Editing a nanobody against the resolvase RecU

The target was the Holliday junction resolvase RecU.

Target sequence: MSNKSAGTQFEREFAARLAAEGFWVHRFQDNKNGQPCDVIAARNGEAYLFDCKDCKTDTFSLRRVEENQFNAMRLFDTTGNRRGMFAIRYPDQKIYLVDYEIVKIIRNNGKSSIPRHLIGMYGRTLEDWLDDLAVMGDKKNNGCRDWI

Starting nanobody, numbered sequentially along the chain: QVQLVESGGGLVQAGGSLRLSCAASGRTSSIKFMGWYRQAPGKQRELVAAIIFGDLLYYGDFVKGRFTISRGNAKNTVYLQMNSLSVEDTAVYYCAASSDNRLLLKGSSTLRDVYWGQGTQVTVSS

Predicted complex (target, then binder):
């Protein structure tokens, strides 16, 4: 299986997971002009833009992040939508969401990669992110869900 | 409760330098963001520079290599070294600290859980 086929499989799985959580979801085709990212999702009046990175090793190389992805996410943000995010899957199958601006800051600080053991400092697991959104729409109290 | 105390502002000639200092006290253990904003008369407050997660540095595009943010030995102090100042840098500079970095780049006036200093005036004369 090629790297392209493995990455496309992750995009489908990620989109399917969001759809199962009640998001309206669309997957974009790659465009050599750099528009748009991989997945757009919407729920509860909010829209989210994602670029999916499936990692074969325990580190995410920042060389895999292209300037056109940053530009697309920045433009999306300026229209009043939620910030674009990278969805990064590591070999243990954990998915982390990291704001595109944080990824840009990490790279601008001379980091060339984000190893698996550090990703939790910069981002949230998909599960934690979904729980955080549920707190915004569900008033039930618990630790992460008391977040407002 | 976090208190922020700024110092180092003042009047300087164009092309000159100033060093701003901000010391945080109180319940500082959860701070993930410390940095500097500025506000010129009639303008929105804008992020100048920040230290995020204790070691990642951010600078606004207008800085263009002229300013450097750093931490003091006591880790609850940040400095802003401002070189090659121009009249456009005239503003009140505010120290800010937060346990929340999700909105740090969107402007400061709407952020919850952001602690602010009183501000220090920087005036650059031509």
């Amino acid at each position: 299986m090629s790297n392209k086929s493995a990455g496309t499989q992750f995009e489908r799985e990620f989109a399917a997971r969001l759809a199962a959580e009640g998001f309206w979801v669309h997957r974009f085709q790659d465009n050599k002009n750099g528009q748009p990212c991989d997945v757009i999702a919407a729920r509860n009046g909010e829209a989210y833009l994602f670029d999916c990175k499936d990692c074969k090793t325990d580190t995410f190389s920042l060389r895999r992040v292209e300037e056109n992805q940053f530009n697309a996410m920045r433009l999306f943000d300026t229209t009043g939508n939620r910030r674009g995010m990278f969805a990064i899957r590591y070999p243990d199958q954990k998915i982390y969401l990291v704001d595109y601006e944080i990824v840009k800051i990490i790279r601008n600080n001379g980091k060339s990669s984000i190893p698996r053991h550090l990703i939790g400092m910069y981002g949230r697991t998909l599960e934690d992110w979904l729980d955080d959104l549920a707190v915004m729409g569900d008033k039930k109290n618990n630790g992460c869900r008391d977040w407002i | 409760q976090v208190q922020l105390v700024e110092s180092g502002g003042g009047l300087v000639q164009a092309g000159g330098s100033l060093r701003l200092s901000c010391a945080a006290s109180g319940r500082t253990s959860s701070i993930k963001f410390m940095g500097w904003y500025r506000q010129a008369p009639g303008k929105q407050r804008e992020l100048v520079a920040a230290i995020i997660f204790g070691d990642l540095l951010y600078y606004g595009d207008f800085v263009k290599g002229r300013f450097t943010i750093s931490r003091g030995n006591a880790k609850n102090t940040v400095y802003l070294q401002m070189n090659s100042l121009s009249v456009e840098d005239t503003a009140v500079y505010y120290c800010a600290a937060s346990s929340d970095n999700r909105l740090l780049l969107k402007g400061s006036s709407t952020l919850r859980d952001v602690y602010w200093g009183q501000g220090t005036q920087v005036t650059v004369s031509s």

All structures and binding outcomes described here were computed, and none came from an experiment.

The first step, L105F/K106R/S108P, edited the binder's CDR3, where Leu105 rested against target Glu101 while Lys106 and Ser108 had no lasting contacts. For this variant, binding was expected to be on par with that of the starting design, which remained the incumbent. In a shifted pose, Phe105 lay against target Arg83, Glu101 and Ile105 and made a backbone hydrogen bond to Arg83. Arg106 touched target Arg83 near Arg82, and Pro108 grazed target Asp146. Crowded positive charges, and the loss of binder Leu56's contact with target Tyr122, may have offset the added packing.

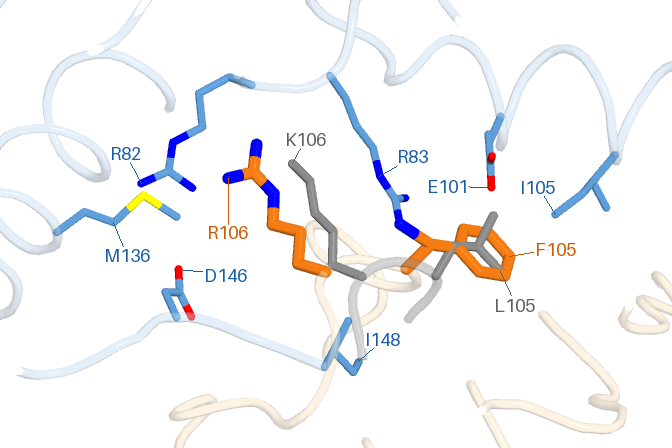
L105F/K106R near target Arg82, Arg83, Glu101 and Ile105, with old side chains gray, new ones orange and target residues blue. The close-ups each come from a single predicted structure, whose polar contacts are dashed; the text counts only contacts that most of the models share.

The second step was L56F/Y58F/L105Q. In CDR2, Leu56 nestled among target Ile105, Ile106, Asn109 and Tyr122, and Tyr58 also met target Ile105; in CDR3, Leu105 met target Glu101. Under these edits, predicted affinity fell sharply. No reliable pose emerged, so the cause was uncertain, although a rigid ring may have fitted poorly into the leucine's space.

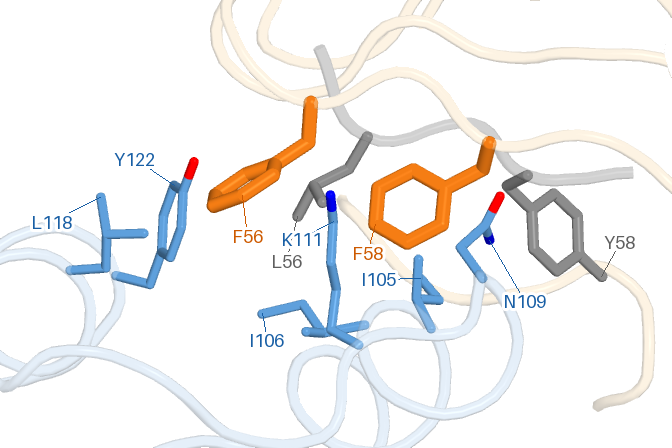
L56F/Y58F near target Ile105, Ile106, Asn109 and Tyr122.

L56Y/L103W/L104E replaced the same CDR2 leucine and two CDR3 leucines that only brushed target Arg83. Owing to these edits, the modelled complex weakened greatly and had no dependable geometry. An oversized ring at binder position 56 was again a plausible cause, but its effect could not be separated from the bulk and charge added to CDR3.

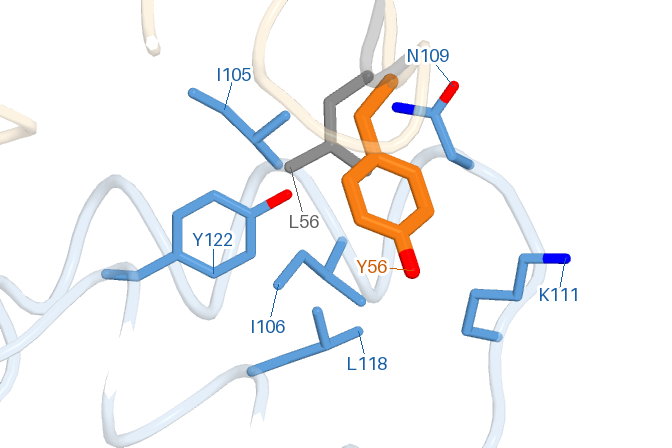
L56Y near target Ile105, Ile106, Asn109 and Tyr122.

F53I/L105F/K106R changed CDR2's Phe53, which lay on target Met121 and Tyr122, along with Leu105, beside target Glu101, and the unengaged Lys106. With these edits, the binder was predicted to hold about as tightly as before, and the incumbent stayed. The pose moved, but Ile53 kept both partners, suggesting that an aromatic ring was dispensable there. Phe105 met target Arg83, Glu101, Ile102 and Ile105, while Arg106 approached the like-charged target Arg82. Broader contact again brought no clear advantage.

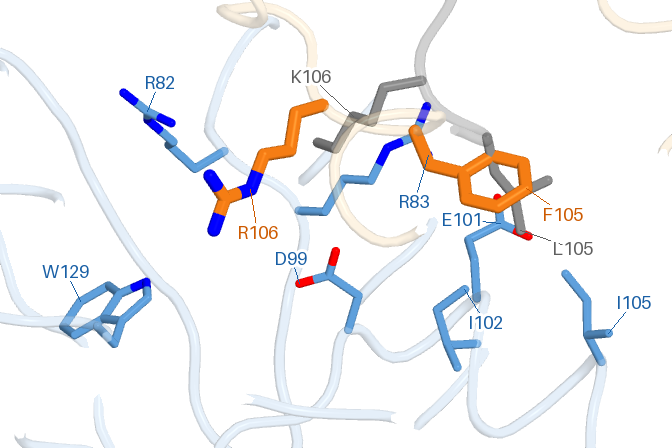
L105F/K106R near target Arg82, Arg83, Glu101, Ile102 and Ile105.

I52E/D55Q/Y58M lay wholly in CDR2, where Ile52 and Tyr58 both leaned on target Ile105 and Asp55 skimmed target Asn109. For this variant, binding was expected to be far weaker than the incumbent's. The binder could not be placed with confidence. Putting a carboxylate against a hydrophobic side chain costs hydration, which made Glu52 a reasonable suspect.

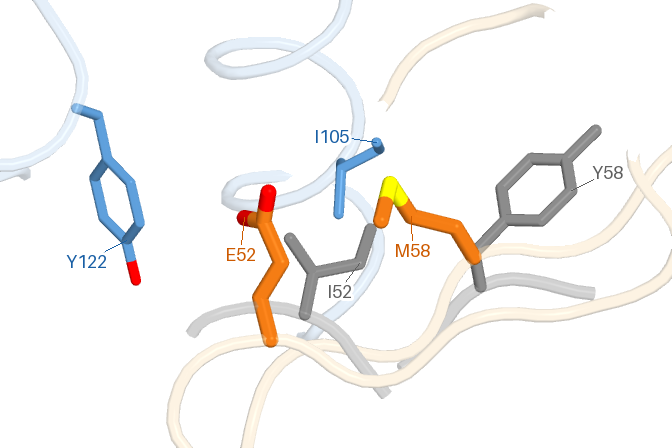
I52E/Y58M near target Ile105 and Tyr122.

I52T/L56H/Y58V altered all three CDR2 residues gathered around target Ile105. Under these edits, computed affinity dropped steeply, and no trustworthy pose was found. Each replacement was smaller or more polar than the original, so together they probably eroded the nonpolar surface covering the target helix.

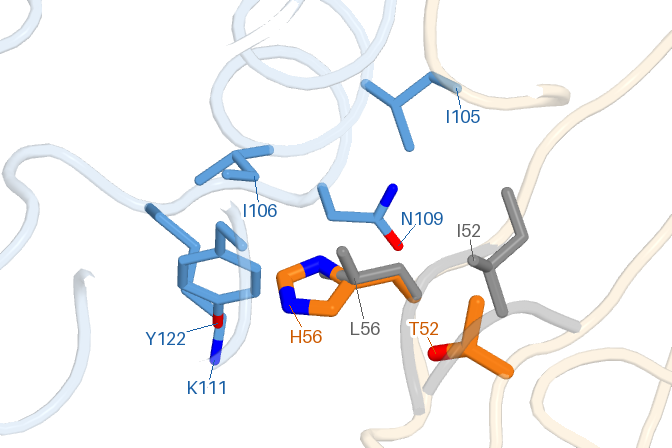
I52T/L56H near target Ile105, Ile106, Asn109 and Tyr122.

Next came F53R/L57N/L104Q. Phe53 had covered target Met121 and Tyr122, Leu57 had made a backbone hydrogen bond to target Asn109, and Leu104 had grazed target Arg83. Owing to these edits, the predicted complex weakened. Asn57 preserved the hydrogen bond, Arg53 touched target Met121 and formed a backbone hydrogen bond to Tyr122, and Gln104 had no steady partner. Reduced hydrophobic packing may have contributed, as may a shift that brought binder Arg102 near target Arg82.

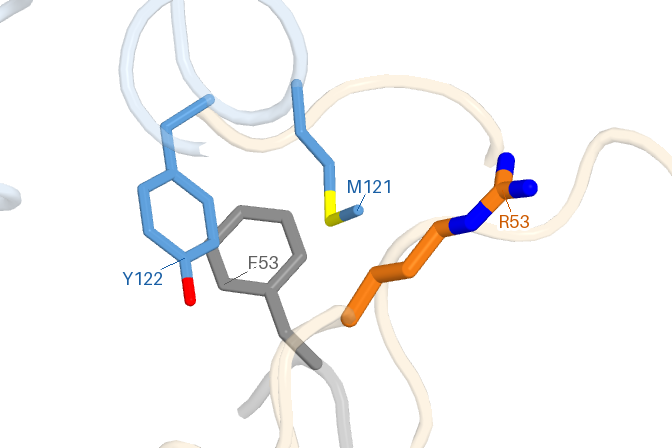
F53R near target Met121 and Tyr122.

F53I/D55W/L56W edited the binder's contact with target Met121 and Tyr122, its light touch on Asn109, and the leucine lodged beside target Ile105 and Ile106. With these edits, the binder was predicted to bind much less tightly, and its position was unresolved. Since Ile53 had been tolerated in the fourth step, the two bulky tryptophans were the likelier cause.

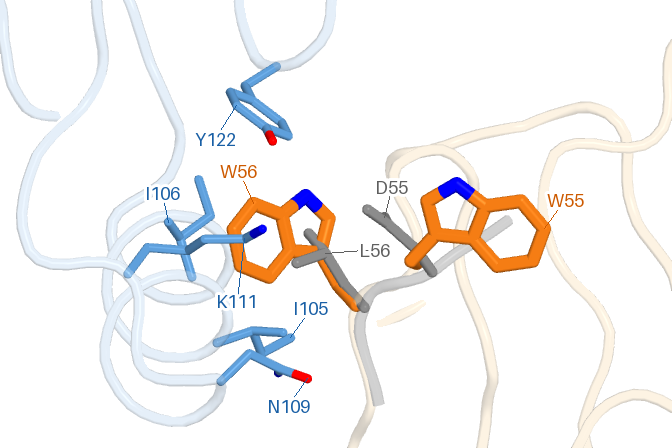
D55W/L56W near target Ile105, Ile106, Asn109 and Lys111.

L105F/K106R/L111D returned to CDR3, where Leu105 touched target Glu101 and neither Lys106 nor Leu111 had a steady partner. For this variant, binding was expected to be stronger, and it became the incumbent. Phe105 rested on target Arg83 and Glu101, Arg106 lay near target Arg83, and Asp111 made no lasting contact. In the shifted pose, binder Arg102 formed a salt bridge with target Asp132. L105F/K106R had twice given a tie with other companions, hinting at an indirect role for Asp111, but its contacts did not explain the gain.

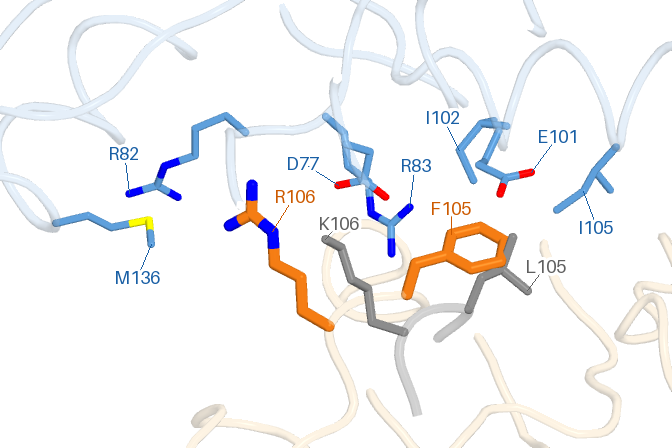
L105F/K106R near target Arg82, Arg83, Glu101 and Ile105.

With those three edits carried forward, the next step was F53W/Y58F/F105V. Phe53 now touched target Ile102, Met121 and Tyr122, Tyr58 touched target Ile105, and Phe105 touched target Arg83 and Glu101. Under the new edits, predicted affinity moved far downward. The pose changed, Trp53 retained only target Met121, and Val105 scarcely reached the ring's former partners. These losses probably outweighed the packing of Phe58 on target Ile105 and Ile106 and a new backbone hydrogen bond from Arg106 to target Arg83.

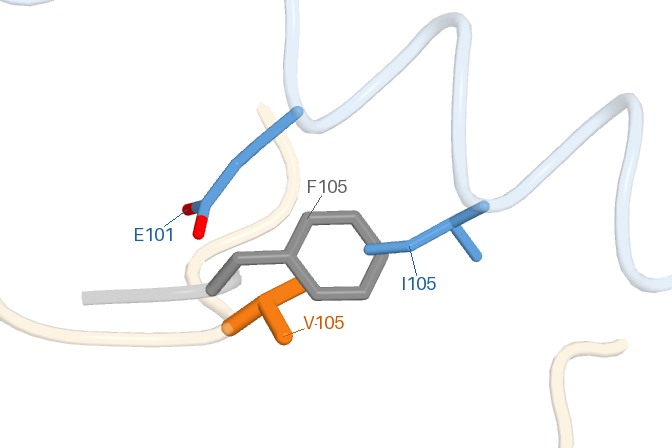
F105V near target Glu101 and Ile105.

L56T/R102Y/F105I replaced Leu56, now against target Ile106 and Asn109, Arg102, paired with target Asp132, and Phe105, on target Arg83 and Glu101. Owing to these edits, the computed complex became much weaker, with no credible pose. Tyrosine could not supply the salt bridge and the other two side chains were smaller than before, so several supports may have gone at once.

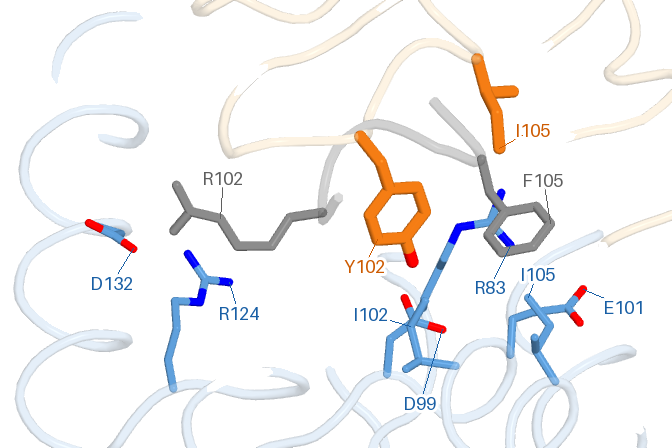
R102Y/F105I near target Arg83, Glu101, Arg124 and Asp132.

D55N/F105N/R112K changed the same CDR3 ring, together with Asp55, at the edge of target Asn109, and Arg112, near the like-charged target Lys139. With these edits, the modelled binder appeared to bind less tightly. The pose shifted, and Asn55 still brushed target Asn109, but Asn105 and Lys112 had no stable contacts. Loss of the ring's packing was the simplest explanation.

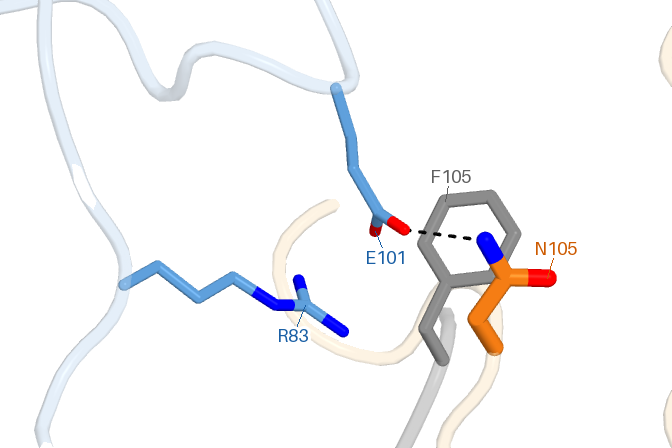
F105N near target Arg83 and Glu101.

L56Q/F105W/R112W again edited binder Phe105 and Arg112, this time with the leucine facing target Ile106 and Asn109. For this variant, expected binding was far weaker than the incumbent's. Without a reliable structure, a polar side chain at binder position 56 and excess bulk in CDR3 both remained possible causes.

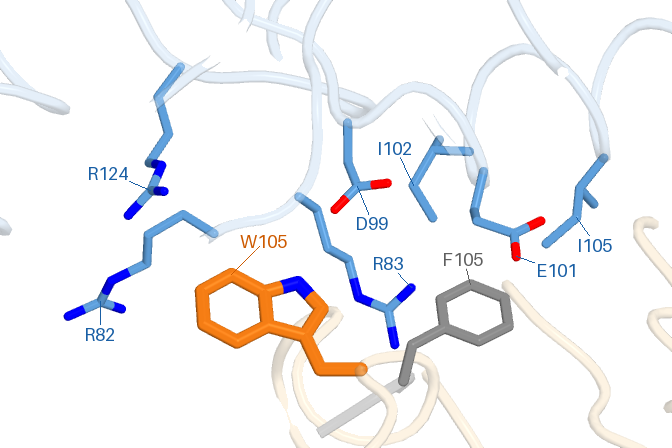
F105W near target Arg83, Glu101, Ile102 and Ile105.

L56I/L57F/F105L exchanged one hydrophobic residue for another at three binder sites: the contact with target Ile106 and Asn109, the backbone hydrogen bond to Asn109, and the contact with target Arg83 and Glu101. Under these edits, predicted affinity fell a long way. Phe57 and Leu105 kept their predecessors' partners, but Ile56 traded target Ile106 for Lys111. Binder Ile52 also lost target Ile105, and Phe53 lost target Ile102. New contacts from Asp100 to target Arg124 and from Asn101 to target Tyr122 did not compensate. Isoleucine branches closer to the backbone than leucine, which may have disturbed the fit of CDR2.

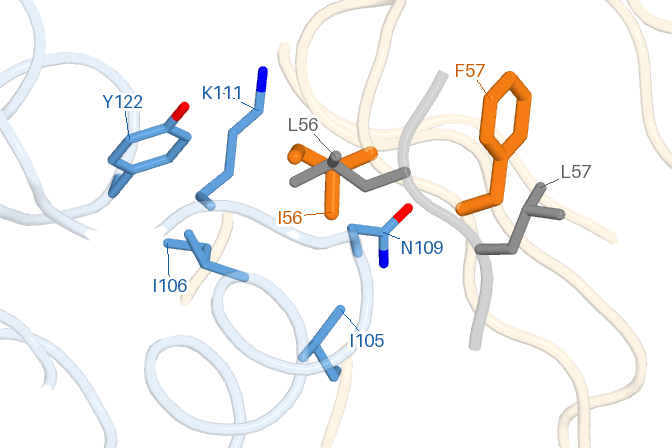
L56I/L57F near target Ile106, Asn109 and Lys111.

F53E/L56P/F105D replaced the binder's rings on target Met121 and Tyr122 and on target Arg83 and Glu101, plus its leucine on target Ile106. Owing to these edits, the predicted complex weakened severely and had no well-defined arrangement. Glu53 would have faced a hydrophobic patch and Asp105 the acidic target Glu101, while proline may have distorted CDR2.

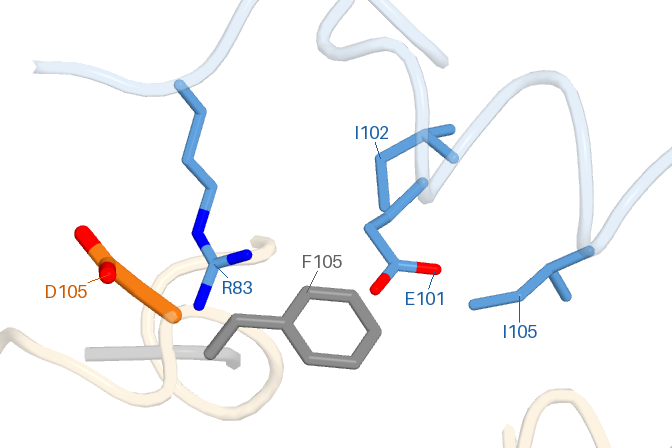
F105D near target Arg83, Glu101, Ile102 and Ile105.

L57F/Y58R/L104G altered Leu57, hydrogen-bonded to target Asn109, and Tyr58 and Leu104, which respectively pressed on and grazed target Ile105. With these edits, the binder was predicted to bind far less tightly and could not be reliably positioned. Phe57 had previously kept the hydrogen bond, so suspicion fell more on the charge of Arg58 or the flexibility of Gly104.

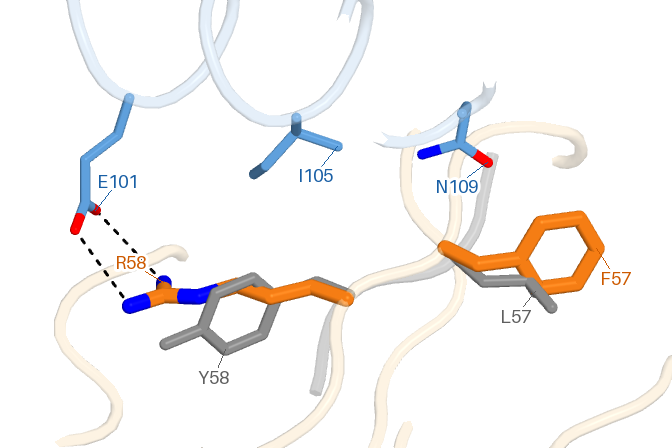
L57F/Y58R near target Glu101, Ile105 and Asn109.

I52S/N101M/R102D changed Ile52, on target Ile105, Asn101, just reaching target Ile102, and Arg102, near target Arg124 and paired with Asp132. For this variant, binding was expected to be much weaker, and no convincing pose resulted. Serine probably gave up hydrophobic packing, and the charge reversal would have set Asp102 against target Asp132.

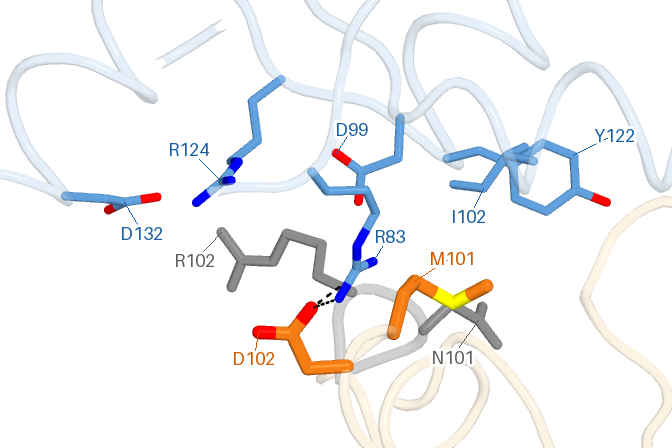
N101M/R102D near target Ile102, Arg124 and Asp132.

M34I/F53I/N101V spanned all three loops. Met34 in CDR1 had no steady contact, Phe53 lay on target Ile102, Met121 and Tyr122, and Asn101 skimmed target Ile102. Under these edits, predicted affinity moved upward, and the variant became the incumbent. Val101 packed against target Ile102, while Ile53 held target Met121 and Tyr122 and added a backbone hydrogen bond to the latter. As the pose shifted, Leu56 reached target Lys111 and Arg106 formed a salt bridge with target Asp99. A nonpolar partner for target Ile102 plausibly helped, although no edit was tested alone, and even the noncontacting Ile34 might have acted indirectly.

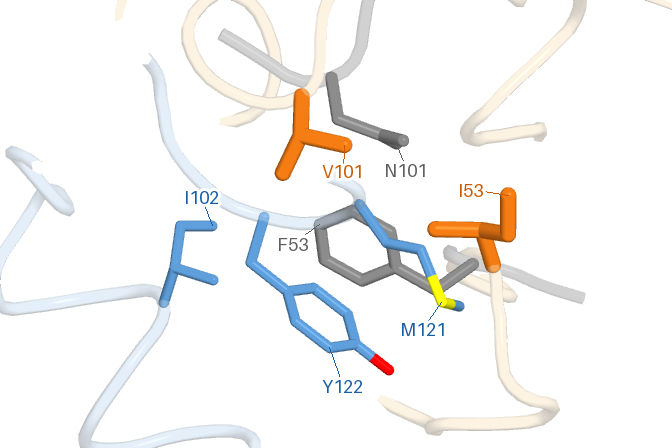
F53I/N101V near target Ile102, Met121 and Tyr122.

The best design overall thus carried M34I/F53I/N101V/L105F/K106R/L111D. It was predicted to bind far better than the starting nanobody, through a confidently modelled interface.

Final sequence: QVQLVESGGGLVQAGGSLRLSCAASGRTSSIKFIGWYRQAPGKQRELVAAIIIGDLLYYGDFVKGRFTISRGNAKNTVYLQMNSLSVEDTAVYYCAASSDVRLLFRGSSTDRDVYWGQGTQVTVSS

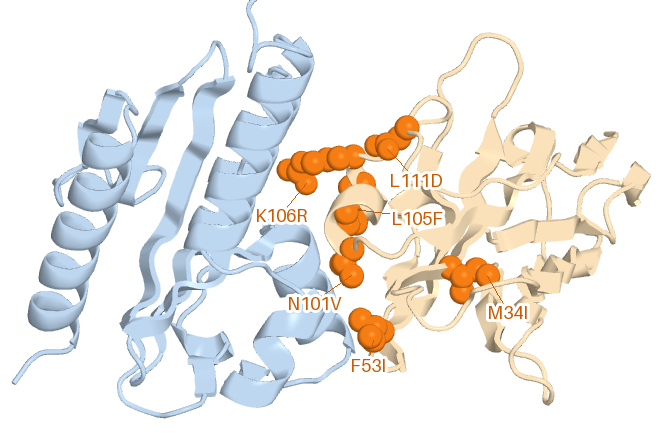
The final complex, with the target pale blue, the binder pale orange and side chains differing from the start as orange spheres.

Taken together, the predictions favored a closely fitted, largely hydrophobic CDR2: Ile52 and Tyr58 on target Ile105, isoleucine or phenylalanine at position 53 on target Met121 and Tyr122, and Leu56 among target Ile105, Ile106, Asn109, Lys111 and Tyr122. Every variant lacking Leu56 fared far worse, though each carried other edits too. Binder position 57 supplied a backbone hydrogen bond to target Asn109 that survived different side chains.

In CDR3, the predictions favored a small hydrophobic residue at 101 against target Ile102, phenylalanine at 105 against target Glu101 and Ile105, and arginines at 102 and 106 paired with target Asp132 and Asp99, despite the target's nearby arginines. Binder Ile34 and Asp111 accompanied the gains without an evident contact role. The predictions disfavored combinations that put polar or charged groups on the hydrophobic contacts, introduced tryptophan, reshaped Leu56, shrank Phe105 or removed the charge of Arg102.